Side-chain swaps in a nanobody designed against a DsrE family protein

The target was a DsrE family protein from an Archaeoglobi archaeon.

Target sequence: MEKKKTLTILLCRGPYASEYADIGVGIAKKAMEKGYDVRMFLYMDGVWVQHARQSPKVFPNVGKELEEAIKLGADVRACERCSSARGINEEDIIEGGKITSLYDFVQMLKESDRVLPILG

Starting nanobody, numbered sequentially along the chain: QVQLQESGGGLVQAGGSLRLSCTYSGQIDSNQYFGWFRQAPGKERETVATINYKYDNIQYADAVKGRFTISRDNAKDTVYLEMNSLKPEDTAVYYCASQYGRGSYYSEANWGQGTQVTVSS

Predicted structure:
Amino acid sequence: MEKKKTLTILLCRGPYASEYADIGVGIAKKAMEKGYDVRMFLYMDGVWVQHARQSPKVFPNVGKELEEAIKLGADVRACERCSSARGINEEDIIEGGKITSLYDFVQMLKESDRVLPILG
Amino acid sequence: QVQLQESGGGLVQAGGSLRLSCTYSGQIDSNQYFGWFRQAPGKERETVATINYKYDNIQYADAVKGRFTISRDNAKDTVYLEMNSLKPEDTAVYYCASQYGRGSYYSEANWGQGTQVTVSS
């Protein structure tokens, strides 16, 4: 059996100020359809993408799109320092998301076959 | 983080059945995956079956589809592997493991100590 490849996406842009978050989550979902295991690390303003109480009126809800990716098995984590600086704690994030250290991100990079940085 | 303990291994005749249990303790994330893995002497450890802690995301290795069933009982903090129609090639040490998210082995995975399953012809 061939081992599935791991794609790690680094997402640094938040929702609704640009389409970068929508693109990042869309790529995650499509990559999983194509047979990748997907990990996402949310950094800087990207930490907002997993916020539980997003309620856009005219934009697609990127938080709900991220929830769908998580339910498919995506490993989604946000930087602890970036989250706390923005007042985002474990009770503020979507179910299945996680807040973790930058050290864990380094390990994620080491264990990846492909890395896609979305810096904006 | 998560501690895992396997039980239920033993000696069984070909065609027989066994049920392995994996009890766990510690901090469980909502996107936690549990899995059964096995390693025969001189071979690499291989995935047998995986299950998500919360959702119905179940996967099986091709070699065990239709014969093995993974299940969970979250009230008892236990994951099971029901093994039917056992063959001598199923002989291995069986390990329970867990990690956050679906995927291949990562360094953060937690492993049990293993339980021996031996299938005689």
């Amino acid at each position: 059996m061939e081992k599935k490849k791991t794609l790690t996406i680094l997402l640094c842009r938040g929702p609704y100020a640009s389409e970068y978050a929508d693109i990042g989550v869309g790529i995650a979902k499509k990559a999983m359809e194509k047979g990748y295991d997907v990990r996402m690390f949310l950094y800087m303003d990207g930490v907002w993408v997993q916020h539980a109480r997003q309620s856009p009126k005219v934009f697609p809800n990127v938080g709900k799109e991220l929830e769908e990716a998580i339910k498919l098995g995506a490993d989604v984590r946000a930087c602890e320092r970036c989250s706390s600086a923005r007042g985002i704690n474990e009770e503020d994030i979507i179910e299945g998301g996680k807040i973790t250290s930058l050290y864990d991100f380094v390990q994620m990079l080491k264990e990846s076959d492909r890395v896609l940085p979305i810096l904006g | 983080q998560v501690q895992l303990q396997e039980s239920g291994g033993g000696l069984v005749q070909a065609g027989g059945s066994l049920r392995l249990s994996c009890t766990y303790s510690g901090q469980i994330d909502s996107n936690q995956y549990f899995g059964w893995f096995r390693q025969a002497p001189g071979k690499e450890r291989e995935t047998v079956a995986t299950i998500n802690y919360k959702y119905d995301n179940i996967q099986y290795a091709d070699a065990v589809k239709g014969r093995f069933t993974i299940s969970r009982d979250n009230a008892k903090d236990t994951v099971y592997l029901e093994m039917n129609s056992l063959k001598p090639e199923d002989t291995a040490v069986y390990y329970c493991a867990s990690q956050y998210g679906r995927g291949s082995y990562y360094s953060e995975a937690n492993w049990g100590q293993g339980t021996q399953v031996t299938v005689s012809s």

All structures and effects on binding described here were predicted by computation, not measured in experiments.

Trial 1 made the swap Glu108Tyr in the nanobody's CDR3 and ranked far worse than the starting design, the first incumbent. Glu108 had formed salt bridges with the target's Arg39 and Arg77, despite lying near the like-charged Asp75. The variant could not be placed reliably on the target, plausibly because a bulky, neutral ring cannot balance those arginines.

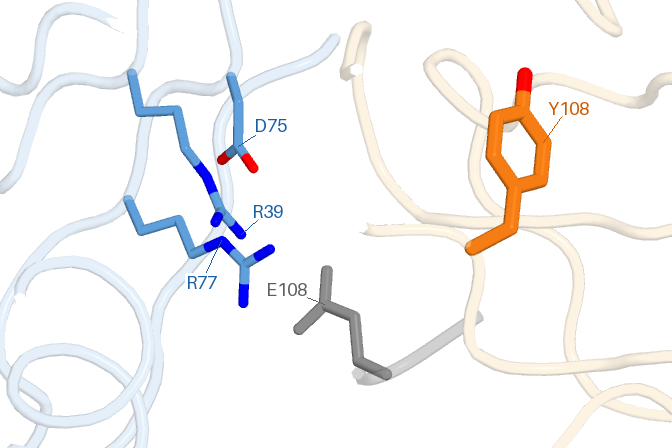
Glu108Tyr beside target Arg39, Asp75 and Arg77, with the old side chain in gray, the new one in orange and target residues in blue. The close-ups each come from a single predicted structure, whose polar contacts are dashed; a bond that most other predictions lack is treated as absent in the text.

Trial 2 combined Tyr100Val and Arg102His in CDR3 and scored below the incumbent. Tyr100 had rested against the target's Asp75, Arg77, Gly96 and Lys98 and hydrogen-bonded to the backbone of Val76 and Gly96. Arg102 had paired with target Asp37 and bonded to the backbone of Leu72 and Gly73. Valine lacks tyrosine's reach and histidine is mostly uncharged, but the variant's binding mode was uncertain, and neither swap could be singled out.

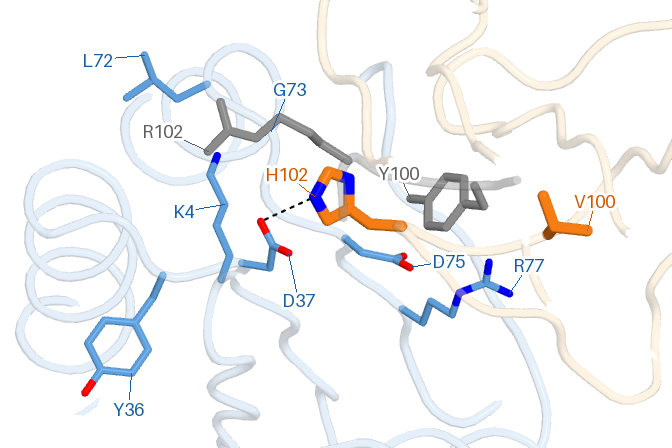
Tyr100Val and Arg102His with target Asp37, Leu72, Gly73, Asp75 and Arg77.

With Ser107Tyr, trial 3 ranked far worse. The nanobody's Ser107 had hydrogen-bonded to target Glu111 through both its backbone and its side chain. No dependable complex was predicted for the variant. Tyrosine carries its hydroxyl much farther from the main chain and probably could not reproduce that close pairing.

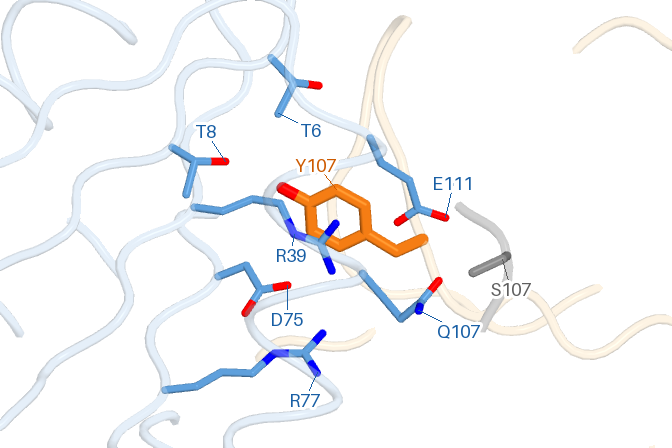
Ser107Tyr with target Thr6, Arg39 and Glu111.

Trial 4 introduced Asn31Tyr in CDR1 and scored far below the incumbent. Asn31 had lain against the target's Gly96 and hydrogen-bonded to the backbone of Ala74. The variant's position on the target was unresolved. A compact amide suits exposed main chain, and an aromatic ring may have been unable to take its place.

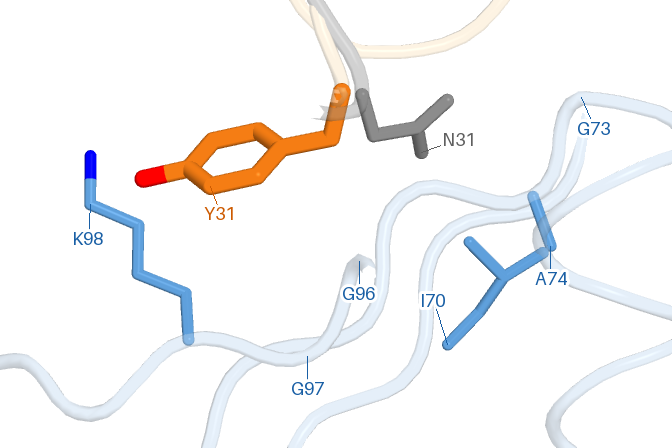
Asn31Tyr with target Ile70, Ala74 and Gly96.

Ile28Val and Tyr100Arg, tested together in trial 5, ranked better, and both entered the new incumbent. Position 28 in CDR1 had no persistent target contact before or after. Arg100 gave up tyrosine's contact with target Val76 in this model, but kept the bond to the Gly96 backbone and the contact with Lys98, and added a salt bridge to Asp75. Nanobody Arg102 also shifted a hydrogen bond from the target backbone at Leu72 to that at Tyr36. The new charge pair may have outweighed the closeness of target Arg77 and Lys98, although neither swap was tested alone.

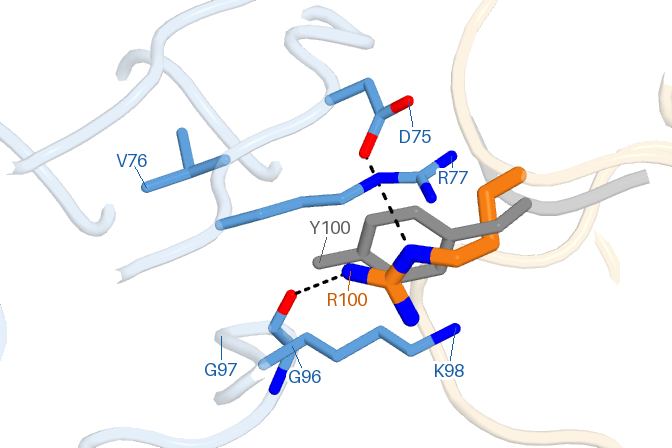
Tyr100Arg with target Asp75, Val76, Arg77, Gly96 and Lys98.

Trial 6 paired Gly103Ala with Tyr106Asn in CDR3 and ranked far worse. Gly103 had only grazed target Asp37, whereas Tyr106 had covered Thr6, Arg39 and Glu111 and hydrogen-bonded to Thr6. The variant had no trustworthy placement. Losing the ring's broad surface could account for this, as could restricting the loop at a glycine.

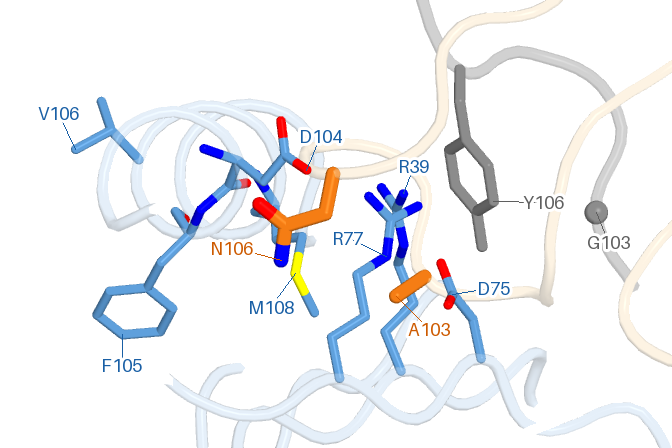
Gly103Ala and Tyr106Asn with target Arg39, Asp75 and Arg77.

In trial 7, Tyr33Phe in CDR1 scored above the incumbent and was kept. Both rings lay against target Gly73, whose lack of a side chain leaves a flat surface, so the hydroxyl appeared dispensable. Nanobody Asn57 gained a hydrogen bond to the backbone of target Leu72, while Arg102 lost its Asp37 salt bridge, its Tyr36 bond and its packing against Gly73. These mixed changes did not clearly explain the improvement.

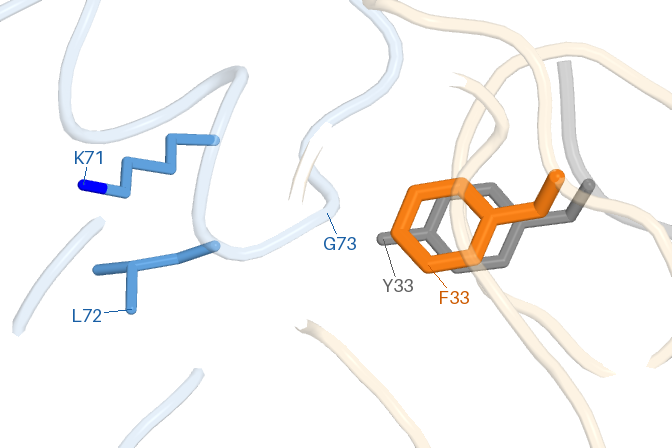
Tyr33Phe with target Lys71, Leu72 and Gly73.

Trial 8, combining Phe33Leu with Tyr55Ser in CDR2, ranked far worse. The swaps removed the rings resting on target Gly73 and Lys71, respectively, and the predicted complex became unreliable. Either loss of flat packing surface could have been responsible.

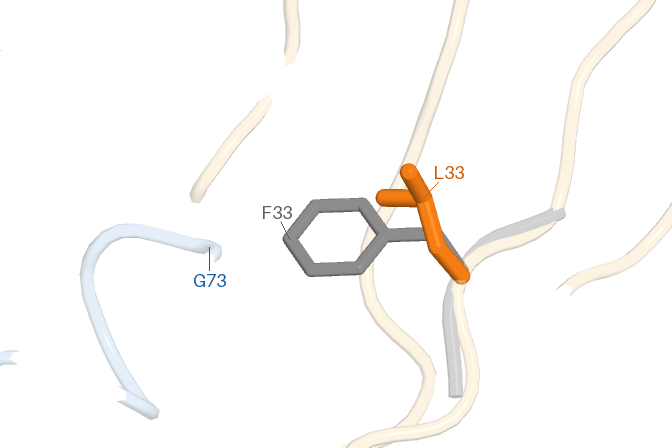
Phe33Leu with target Gly73.

Tyr55Leu alone, in trial 9, scored far below the incumbent. No convincing arrangement was found once leucine replaced the ring lying against target Lys71. Hydrophobicity was apparently not enough: tyrosine can line a lysine's hydrocarbon stem and attract its charge in a way that leucine cannot.

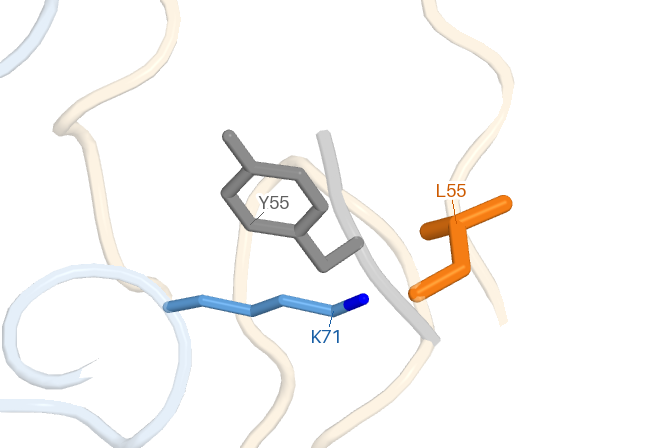
Tyr55Leu with target Lys71.

Trial 10 made Tyr55Phe and Gly101Leu and ranked far worse. Phenylalanine preserved the ring that had met target Lys71 but lacked the hydroxyl. In CDR3, Gly101 had just brushed the target's Gly73, Ala74 and Asp75, where a leucine may have found no room. With the variant's placement in doubt, the importance of the Tyr55 hydroxyl remained open.

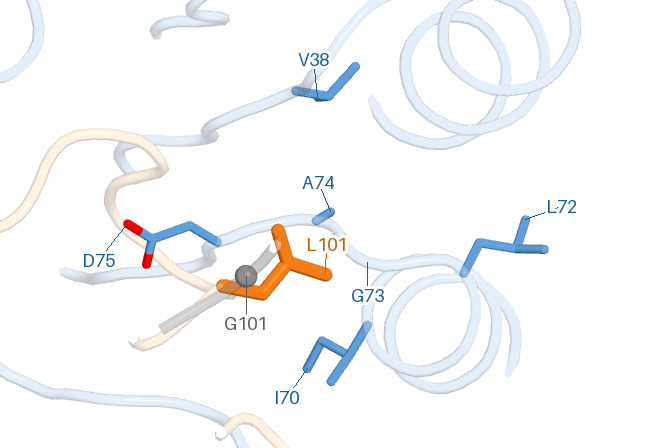
Gly101Leu with target Gly73, Ala74 and Asp75.

The single swap Phe33Ala left trial 11 far below the incumbent. A methyl group could hardly cover target Gly73 as the ring had, and no clear binding mode emerged. Together with the earlier trials, this suggested that position 33 needed its ring but not a hydroxyl.

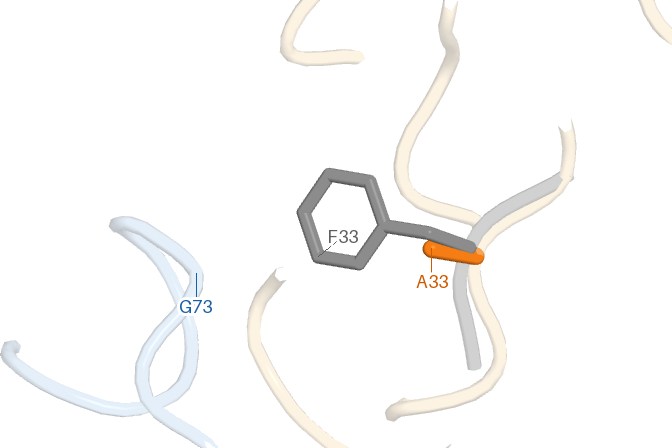
Phe33Ala with target Gly73.

Trial 12 combined Arg100Phe and Arg102His and ranked far worse. In the incumbent, Arg100 paired with target Asp75 and reached the backbone of both Val76 and Gly96, while Arg102 retained only a backbone-to-backbone bond with Gly73. The variant's contacts could not be established. Phenylalanine offers neither charge nor side-chain hydrogen bonds, a plausible cause, though histidine may also have contributed.

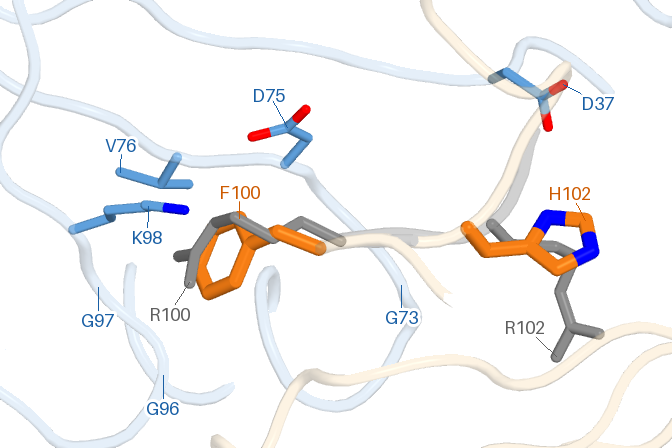
Arg100Phe and Arg102His with target Gly73, Asp75, Val76 and Gly96.

Arg102Gly with Ser104Arg ranked better in trial 13, and this pair passed into the incumbent. Gly102 preserved the main-chain bond to target Gly73, which needs no side chain. Arg104 kept its own backbone bond to target Asp37 and gave up serine's bond to the Lys4 backbone. In exchange, it bonded to Thr6 and the Glu111 backbone and formed a salt bridge with Asp113. Nanobody Asn31 also gained a bond to the backbone of target Gly96. The pair in effect moved an underused arginine to within reach of an acidic partner, a likely but not isolated source of the gain.

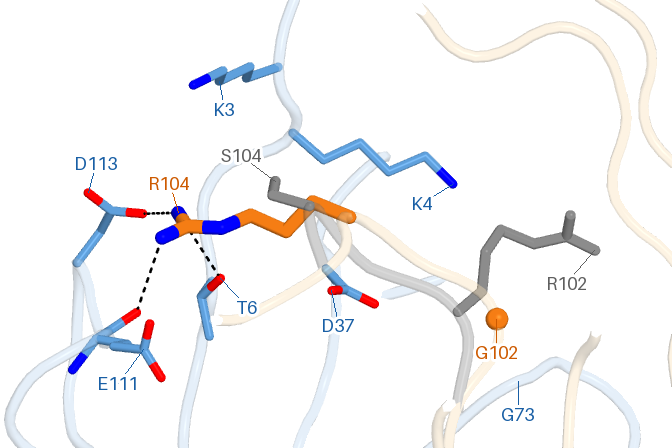
Arg102Gly and Ser104Arg with target Lys4, Thr6, Asp37, Gly73, Glu111 and Asp113.

Trial 14 tested Asn31Phe, which scored far below the incumbent. The ring kept asparagine's contacts with target Ile70 and Gly96 and added Glu95, but forfeited the hydrogen bonds to the Ala74 and Gly96 backbone. The nanobody's Ser30 and Gly102 also lost their bonds to target Gly96 and Gly73. New contacts from framework Glu44 and Gln59 to target Lys3 and Lys4 did not compensate. As with tyrosine here, a ring seemed a poor substitute for the amide.

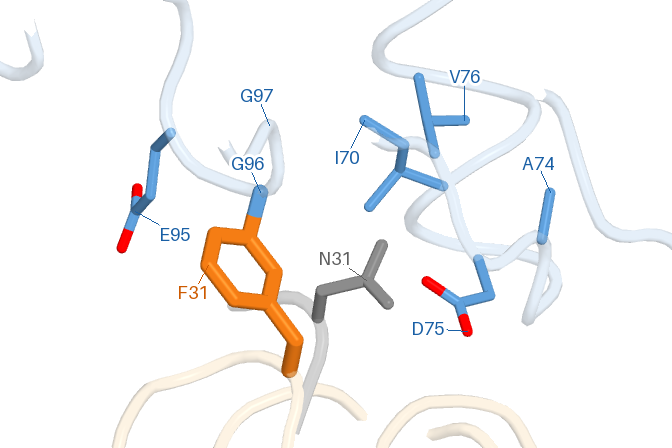
Asn31Phe with target Ile70, Ala74, Glu95 and Gly96.

Trial 15 brought together Arg100Lys and Gly102Ala and ranked far worse. Lys100 retained the salt bridge to target Asp75 and the bond to Gly96, but not the bond to Val76. Ala102 kept the main-chain bond to target Gly73 and added packing there. Nanobody Ser30 and Asn31 both lost their bonds to the Gly96 backbone. Arginine's branched head may have organized this region better than lysine's single amine, or the added methyl may have displaced the loop.

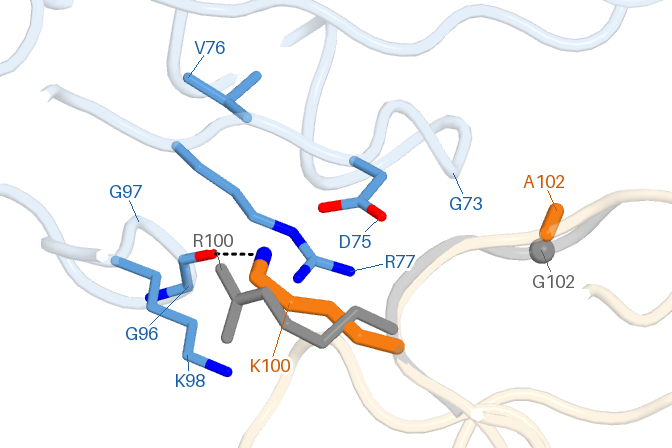
Arg100Lys and Gly102Ala with target Gly73, Asp75, Val76 and Gly96.

The best design was that of trial 13, carrying Ile28Val, Tyr33Phe, Tyr100Arg, Arg102Gly and Ser104Arg. It ranked far better than the start, and its interface was predicted with moderate confidence.

Final nanobody: QVQLQESGGGLVQAGGSLRLSCTYSGQVDSNQFFGWFRQAPGKERETVATINYKYDNIQYADAVKGRFTISRDNAKDTVYLEMNSLKPEDTAVYYCASQRGGGRYYSEANWGQGTQVTVSS

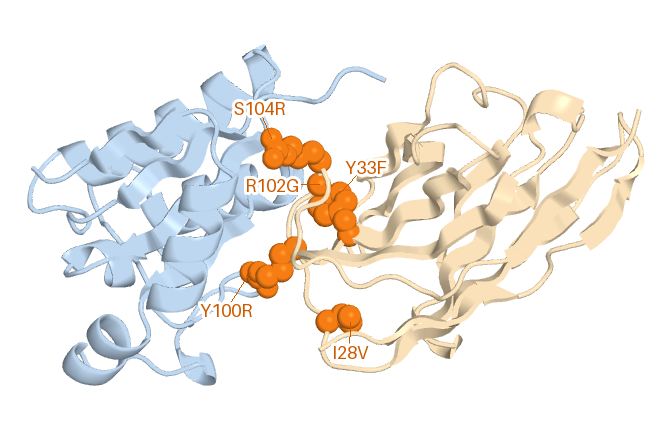
The final complex, with the target in pale blue, the nanobody in pale orange and side chains that differ from the start as orange spheres.

For this target, the predictions favored a CDR3 with complementary charges: Glu108 facing target Arg39 and Arg77, Arg100 facing Asp75, and Arg104 facing Asp113, although the nanobody's arginines were only introduced alongside other swaps. They also favored small polar side chains at close-range hydrogen bonds, namely Asn31 against the target backbone at Ala74 and Gly96, and Ser107 against Glu111. Aromatic rings were preferred at Phe33, over target Gly73, and at Tyr55, along Lys71. Tyr106 across target Thr6, Arg39 and Glu111, and glycines at nanobody positions 101 to 103, were also part of the best design, with support only from paired swaps. The changes to avoid, by these predictions, were aromatic rings at nanobody positions 31, 107 and 108, and smaller aliphatic side chains at 33 and 55.